The target is Late endosomal/lysosomal adaptor and MAPK and MTOR activator 5, from Attini.

Target sequence: MERNLVKTLDDTHDKEGIIGCILADHAGLCLGVKGDASSDSAGLIAAIADLVAKLEPKSGSPIISLQNDNKQCIILRKEPVVGAIYKDISI

Starting antibody Fv, with VH and VL each numbered sequentially: VH: EVQLVESGGGLVQPGGSLKLSCAASGFTFDNYNMNWVRQAPGKGLEWVARISHLEDIIDTYYADSVKDRFTISRDDSKNTAYLQMNNLKTEDTAVYYCARLSDRKGRAFEYWGQGTLVTVSS VL: QTVVTQEPSLTVSPGGTVTLTCGSSTGAEIKKRRVNWVQQKPGQAPRGLIGSANIRASGTPARFSGSLLGGKAALTLSGVQPEDEAEYYCLLFHRGLRVFGGGTKLTVL

Modelled complex:
């Protein structure tokens, strides 16, 4: 089980433009982090995913994108976990 | 050894369509964004389009000169990127290269194919 | 609309040193090191030399170095060889887009 989470984080972090990633449970416990991401964000990531699910209840598992000029944070649910992926979008 | 091989170029009349392919080998294709860059005869390089892919999320970017006429796509199961070119104009005449960046550090435009010629002429 | 400016041509003697520059109308991309250098010899496909302003691609000879200089990106060739005769493009990464300069034709005499 732990090995599958580590492999998922490693595989995601290996993709071009990904500068960090984090996995959390729905209670906001950090399950793993790679690169330029902080375990301190796990609670916020889970809360954002919960609030968006309430905002868009008919959308199933929406994909959430937070973006500025150079960076993007993508939050998504892949039951039983929630994840965030940080991208450098200028690359 | 990383290889990128373009195909699908040819002669087409203005207003016509072509679909270019970029067959990739020697690397984990779905880890990399793919780019199309073109070069008109005797002119410099012009970036055309880029496609990224992360699971179910596909992001595409286009130069203004081709937006709404060209569509970049990819099939990761075939290690191939595509450029669908519609409503072609004479100014689209160029050698079309596919290219990708180097590893995570540096991100030089290290790998290029040999190009495929598209000629748009009456 | 970002404009990327390069010298149209430069000449250098074998063994000499030359610096190519790359300016942008905004300057922000250069300040953030969103700069690549690409070499193209006549009749050949382009080849990446430098990324992130100063990091050589794996096959780039050590005589090529990248830097930032006075708000511009710079490509310096030290100990120039005859095979360095080529066109050199500066490439900026701008908000998900890529913008090439017009290229510098380097002549080695």
């Amino acid at each position: 089980m732990e090995r599958n989470l580590v492999k998922t984080l490693d595989d995601t972090h290996d993709k071009e433009g990904i500068i960090g990633c984090i996995l959390a449970d729905h209670a906001g416990l950090c399950l793993g982090v790679k690169g330029d991401a902080s375990s301190d964000s796990a609670g916020l990531i889970a809360a954002i995913a919960d609030l968006v699910a309430k905002l868009e209840p008919k959308s199933g598992s929406p994909i959430i994108s937070l973006q500025n000029d150079n960076k993007q944070c993508i939050i998504l649910r892949k039951e039983p976990v929630v994840g965030a992926i940080y991208k450098d979008i200028s690359i | 050894e990383v290889q990128l091989v373009e195909s699908g170029g040819g002669l087409v009349q203005p207003g016509g369509s072509l679909k270019l392919s970029c067959a990739a080998s020697g690397f984990t294709f779905d880890n990399y964004n793919m780019n199309w860059v073109r070069q008109a005869p005797g002119k410099g390089l012009e970036w055309v389009a880029r496609i990224s892919h992360l699971e179910d999320i596909i992001d595409t970017y286009y130069a203004d000169s081709v937006k709404d006429r060209f569509t970049i796509s990819r099939d990761d199961s075939k290690n191939t990127a595509y450029l669908q070119m519609n409503n072609l104009k004479t100014e689209d005449t160029a050698v079309y290269y596919c290219a990708r960046l180097s590893d995570r550090k540096g991100r030089a435009f290290e790998y290029w194919g040999q190009g495929t010629l598209v000629t748009v002429s009456s | 609309q970002t404009v990327v400016t390069q010298e149209p041509s430069l000449t250098v003697s074998p063994g000499g040193t030359v610096t190519l520059t790359c300016g942008s109308s905004t300057g922000a991309e250069i300040k953030k090191r969103r700069v690549n250098w690409v070499q193209q010899k006549p009749g050949q496909a382009p080849r990446g030399l430098i990324g992130s302003a100063n990091i050589r691609a794996s096959g780039t000879p050590a005589r090529f170095s990248g830097s930032l200089l006075g708000g511009k990106a710079a490509l310096t060739l030290s100990g120039v060889q005859p095979e360095d005769e080529a066109e050199y493009y500066c490439l900026l990464f701008h908000r998900g887009l890529r913008v090439f300069g017009g290229g510098t034709k380097l002549t080695v005499l």

All structures and binding effects here are computed estimates, and none has been tested experimentally.

## Design 1

Problem: What happens to binding when the binder carries VH N31→G + VL R98→Y?

Solution: Binding probably deteriorates sharply. In the starting design, VH N31 rests against target K15 and forms a backbone hydrogen bond with target E16, while VL R98 lies against target I91 and hydrogen-bonds to its backbone. The variant cannot be placed reliably on the target, and either mutation could be responsible.

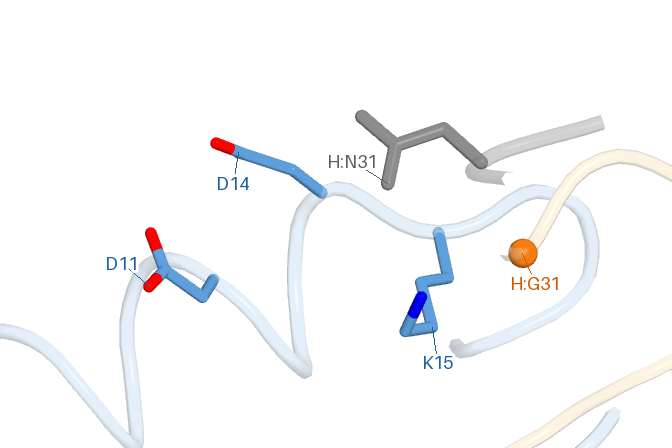
VH N31→G overlaid on the earlier pose near target D11, D14 and K15, with the old side chain gray, the new one orange and target residues blue. These views use one predicted model apiece and draw its polar contacts as dashes; a bond that most other predictions lack is treated as absent in the text.

## Design 2

Problem: What does VH Y32→P + VH L54→G do to binding?

Solution: It is predicted to impair binding severely. VH Y32 only grazes target E16, whereas VH L54 sits against target K15 and I85. No convincing complex emerges for the variant. Glycine removes a hydrophobic side chain and proline may distort CDR-H1, but their effects cannot be separated.

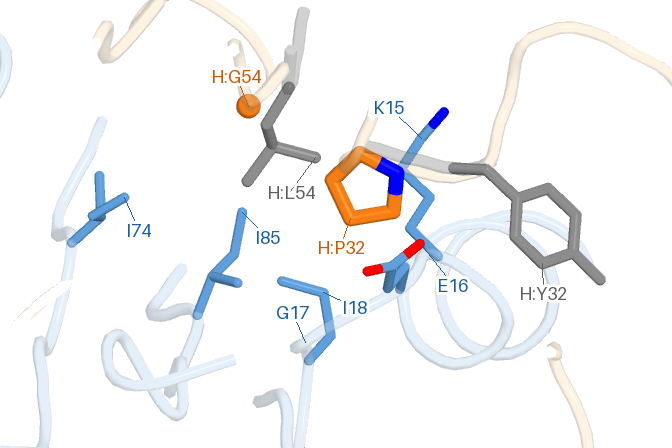
VH Y32→P + VH L54→G overlaid on the earlier pose near target K15, E16 and I85.

## Design 3

Problem: Does VL R98→N retain, exceed or fall short of the binding of the running best?

Solution: It is predicted to fall far short. This CDR-L3 mutation alone leaves the binding pose uncertain. Asparagine is probably too short to replace arginine's hydrogen bond and packing at target I91.

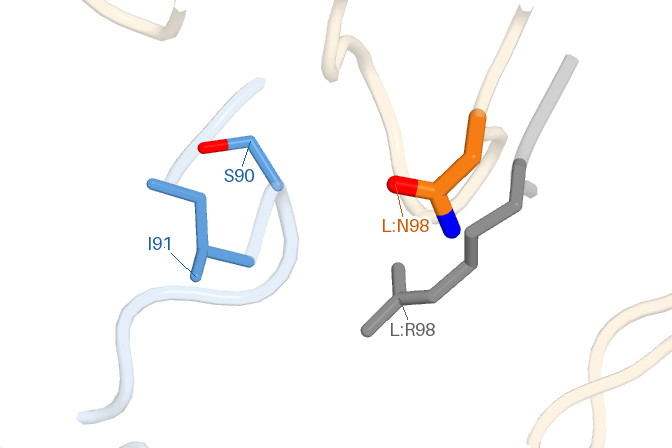
VL R98→N beside target S90 and I91.

## Design 4

Problem: Were the binder to carry VH L54→V + VH L101→I, how would it fare?

Solution: Likely better than the running best, so both mutations carry forward. In CDR-H2, VH V54 keeps the contact with target I85 and trades target K15 for I18. In CDR-H3, VH I101 meets target E16 as leucine did. Elsewhere, VH E55 gains a salt bridge to target K78, and VL R95 loses one to target D69. Compact valine may fit better between the isoleucines, though neither mutation is tested alone.

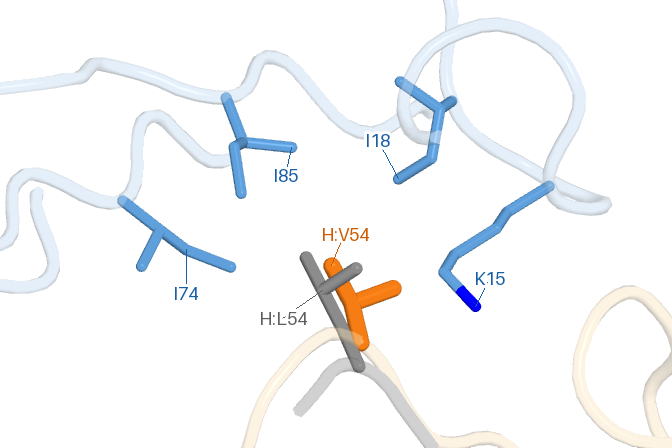
VH L54→V among target K15, I18, I74 and I85.

## Design 5

Problem: Does VH N31→E + VH S52→E weaken or strengthen the association?

Solution: It is expected to weaken it greatly. Beforehand, VH N31 engages target K15 and E16, and VH S52 brushes target K87. The variant has no dependable pose. The longer, charged glutamates may crowd these sites, but which matters more is unknown.

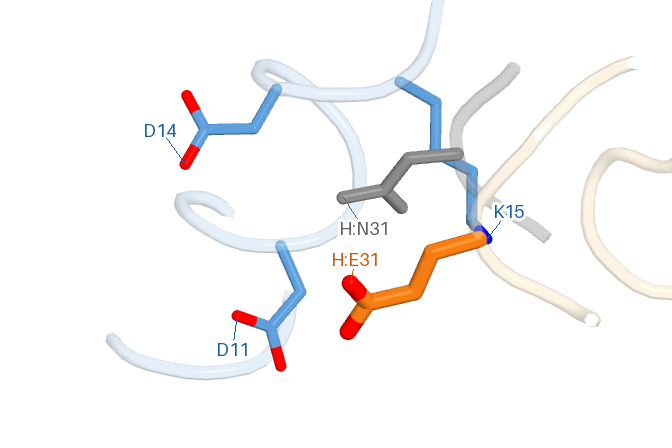
VH N31→E near target D11, D14 and K15.

## Design 6

Problem: What's the binding outcome of VL R95→V?

Solution: A predicted reduction. Arginine and valine make the same backbone hydrogen bond from CDR-L3 to target S90, so the contacts do not explain the loss.

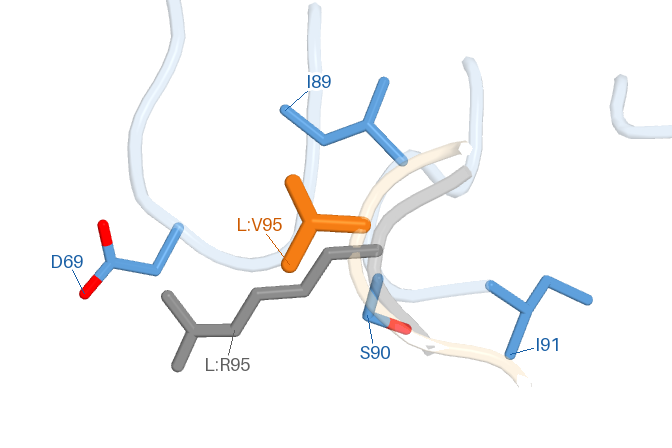
VL R95→V near target D69, S90 and I91.

## Design 7

Problem: What happens to binding when the binder carries VH R104→K?

Solution: Binding probably improves, and this becomes the running best. VH R104 has no stable target contact in design 4. Lysine hydrogen-bonds to the backbone of target H13 and I18 and lies along target K15. Both residues are positive, so the gain plausibly comes from shape, with lysine's small tip fitting between backbone carbonyls.

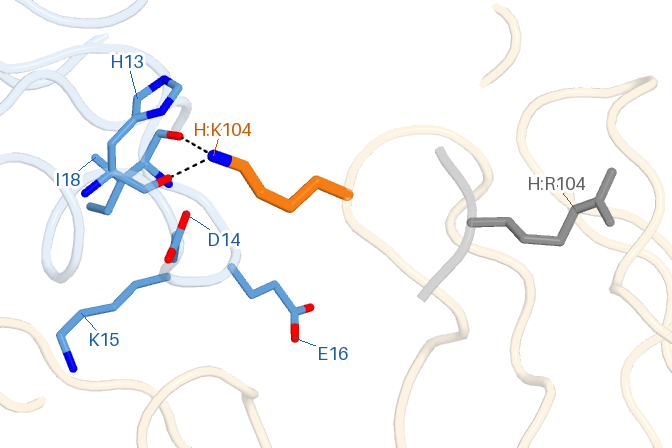
VH R104→K near target H13, K15 and I18, with the earlier binder overlaid on the variant's pose.

## Design 8

Problem: What does VH Y32→R + VH N33→E do to binding?

Solution: It is predicted to impair binding badly. VH N33 nestles against target E16 with backbone and side-chain hydrogen bonds, while VH Y32 makes only glancing contact there. The variant finds no reliable placement. Glutamate may be too long for this spot, although the new arginine could also contribute.

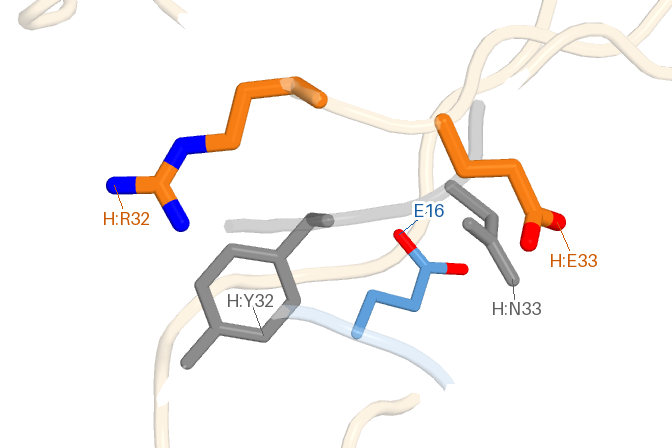
VH Y32→R + VH N33→E beside target E16.

## Design 9

Problem: Does VH G106→T retain, exceed or fall short of the binding of the running best?

Solution: It is predicted to retain it. Neither glycine nor threonine engages the target consistently from this CDR-H3 position, which may explain the tolerance. The mutation is not kept.

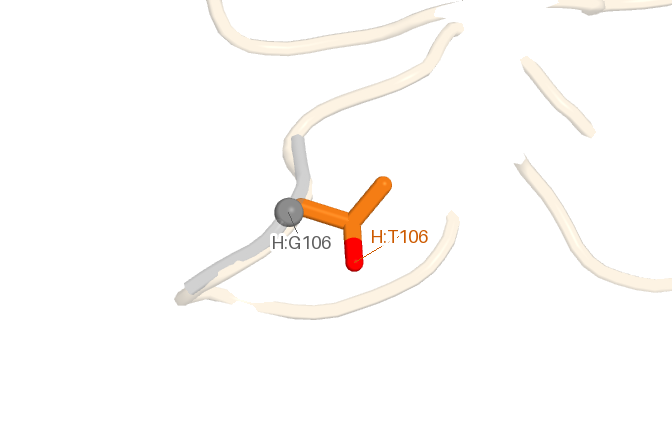
VH G106→T, with no target residue close enough to draw.

## Design 10

Problem: Were the binder to carry VH N33→K + VL R95→T, how would it fare?

Solution: Likely far worse than the running best. There, VH N33 hydrogen-bonds to target E16, and VL R95 to the backbone of target D69 and S90. The variant yields no trustworthy pose. Lysine's charge complements target E16, but its length may not fit, and losing the VL arginine may add to the damage.

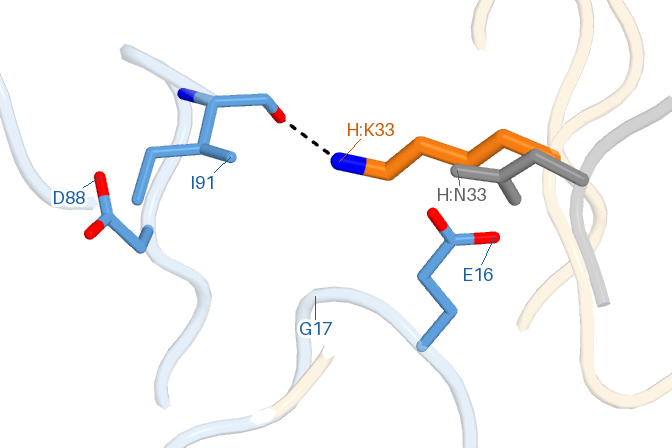
VH N33→K near target E16, G17, D88 and I91.

## Design 11

Problem: Does VH D30→T + VH I57→T weaken or strengthen the association?

Solution: It is expected to weaken it. VH T30 keeps the backbone hydrogen bond to target K15 but loses aspartate's salt bridge. VH I57 fits against target I63 and I74, whereas the smaller, more polar threonine only skims target I74 and K87. Either loss could matter, and a new contact between VH E55 and target I85 apparently does not compensate.

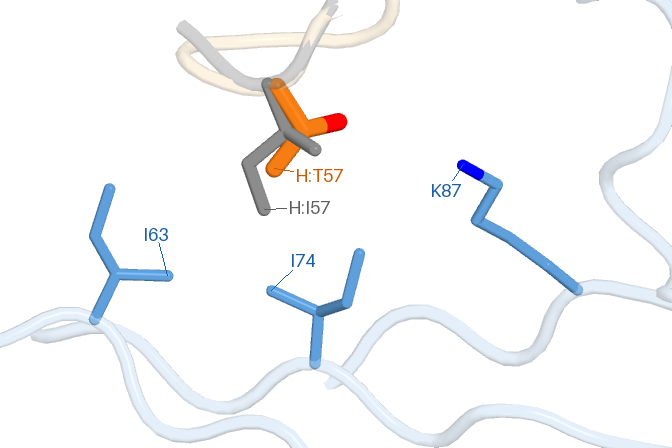
VH I57→T near target I63, I74 and K87.

## Design 12

Problem: What's the binding outcome of VH N33→D + VL R34→H?

Solution: A predicted improvement, and both mutations join the running best. VH D33 keeps the packing and backbone hydrogen bond at target E16, but loses the side-chain bond and brings like charges together. VL H34 still rests on target S90 and I91, without arginine's hydrogen bonds to S90. These local changes do not explain the gain. A new hydrogen bond from VL K32 to target N70 may help, but neither mutation can be credited alone.

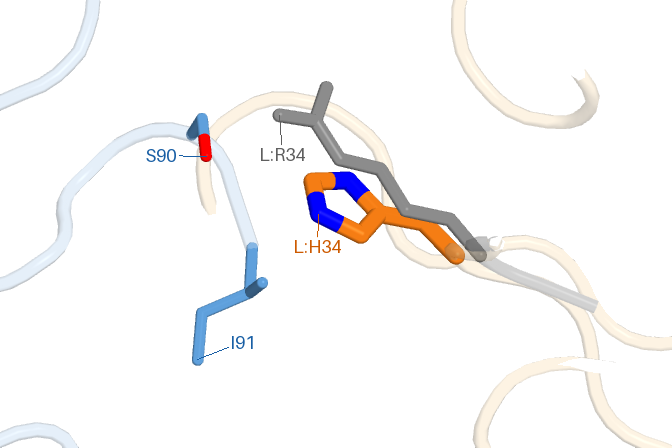
VL R34→H beside target S90 and I91.

## Design 13

Problem: What happens to binding when the binder carries VH D30→E + VH K104→Y?

Solution: Binding probably deteriorates steeply. VH E30 holds the backbone hydrogen bond to target K15 but loses the salt bridge, despite keeping the charge. VH Y104 gives up lysine's bonds to the backbone of target H13 and I18 and finds no lasting replacement. Side-chain geometry may matter at both sites.

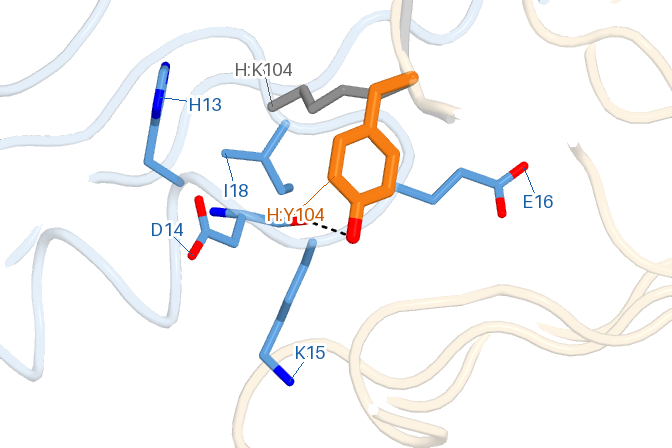
VH K104→Y near target H13, K15 and I18.

## Design 14

Problem: What does VH H53→Q do to binding?

Solution: It is predicted to leave binding about unchanged. Histidine and glutamine both make only marginal contact with target K15, so this CDR-H2 side chain probably contributes little. The running best stays.

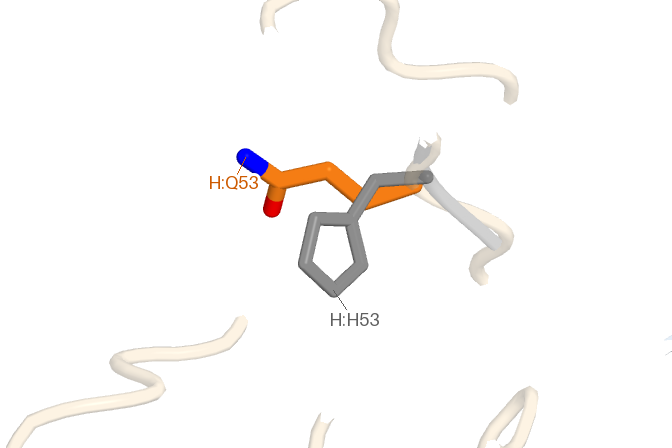
VH H53→Q, with no target residue near enough to show.

## Design 15

Problem: Does VL K32→R + VL R33→G retain, exceed or fall short of the binding of the running best?

Solution: It is expected to retain it. In CDR-L1, VL R32 preserves lysine's hydrogen bond to target N70, and VL position 33 has no persistent contact either way. VL R95 gains a contact with target D69 to no clear benefit, and the pair is not carried forward.

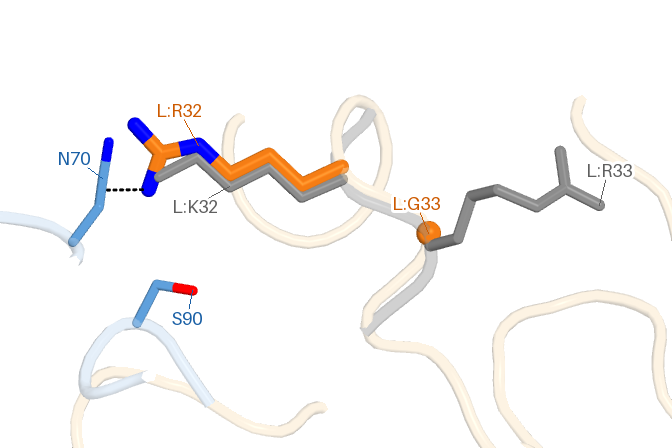
VL K32→R + VL R33→G near target N70 and S90.

## What this target wants

The best overall is design 12, predicted to bind far better than the start. It carries VH N33→D + VH L54→V + VH L101→I + VH R104→K + VL R34→H.

Final sequence: VH: EVQLVESGGGLVQPGGSLKLSCAASGFTFDNYDMNWVRQAPGKGLEWVARISHVEDIIDTYYADSVKDRFTISRDDSKNTAYLQMNNLKTEDTAVYYCARISDKKGRAFEYWGQGTLVTVSS VL: QTVVTQEPSLTVSPGGTVTLTCGSSTGAEIKKRHVNWVQQKPGQAPRGLIGSANIRASGTPARFSGSLLGGKAALTLSGVQPEDEAEYYCLLFHRGLRVFGGGTKLTVL

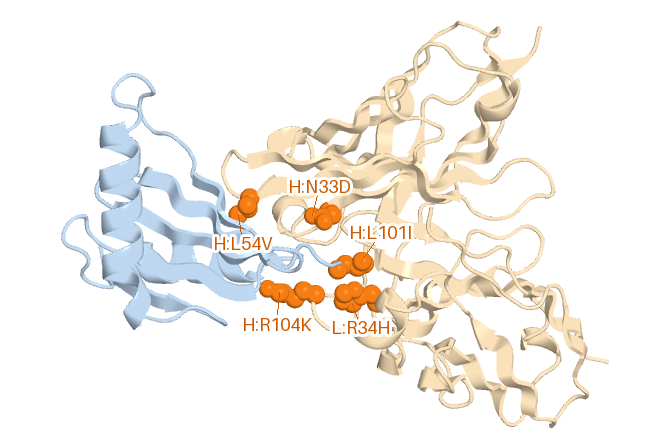
The whole final complex, with the target pale blue, the binder pale orange and side chains that differ from the start as orange spheres.

Along target H13 to I18, the predictions favor lysine at VH 104 to reach the backbone, aspartate at VH 30 to pair with target K15, and short polar residues at VH 31 and 33, which join VH I101 around target E16. They favor branched hydrophobic residues, VH V54 and I57, against target I18, I63, I74 and I85, flanked by acidic VH E55 and D59 opposite target K78 and K87.

At target S90 and I91, the favored arrangement keeps arginine at VL 98 and 95, with VL H34, VL F93 and VH R107 supplying packing.

The predictions disfavor asparagine at VL 98 and valine at VL 95. Paired mutations also argue, less directly, against glycine at VH 31 or 54, long charged residues at VH 31 or 33, replacing VH D30, a polar residue at VH 57 and an aromatic one at VH 104. The changes tried at VH 53, VH 106, VL 32 and VL 33 make little predicted difference.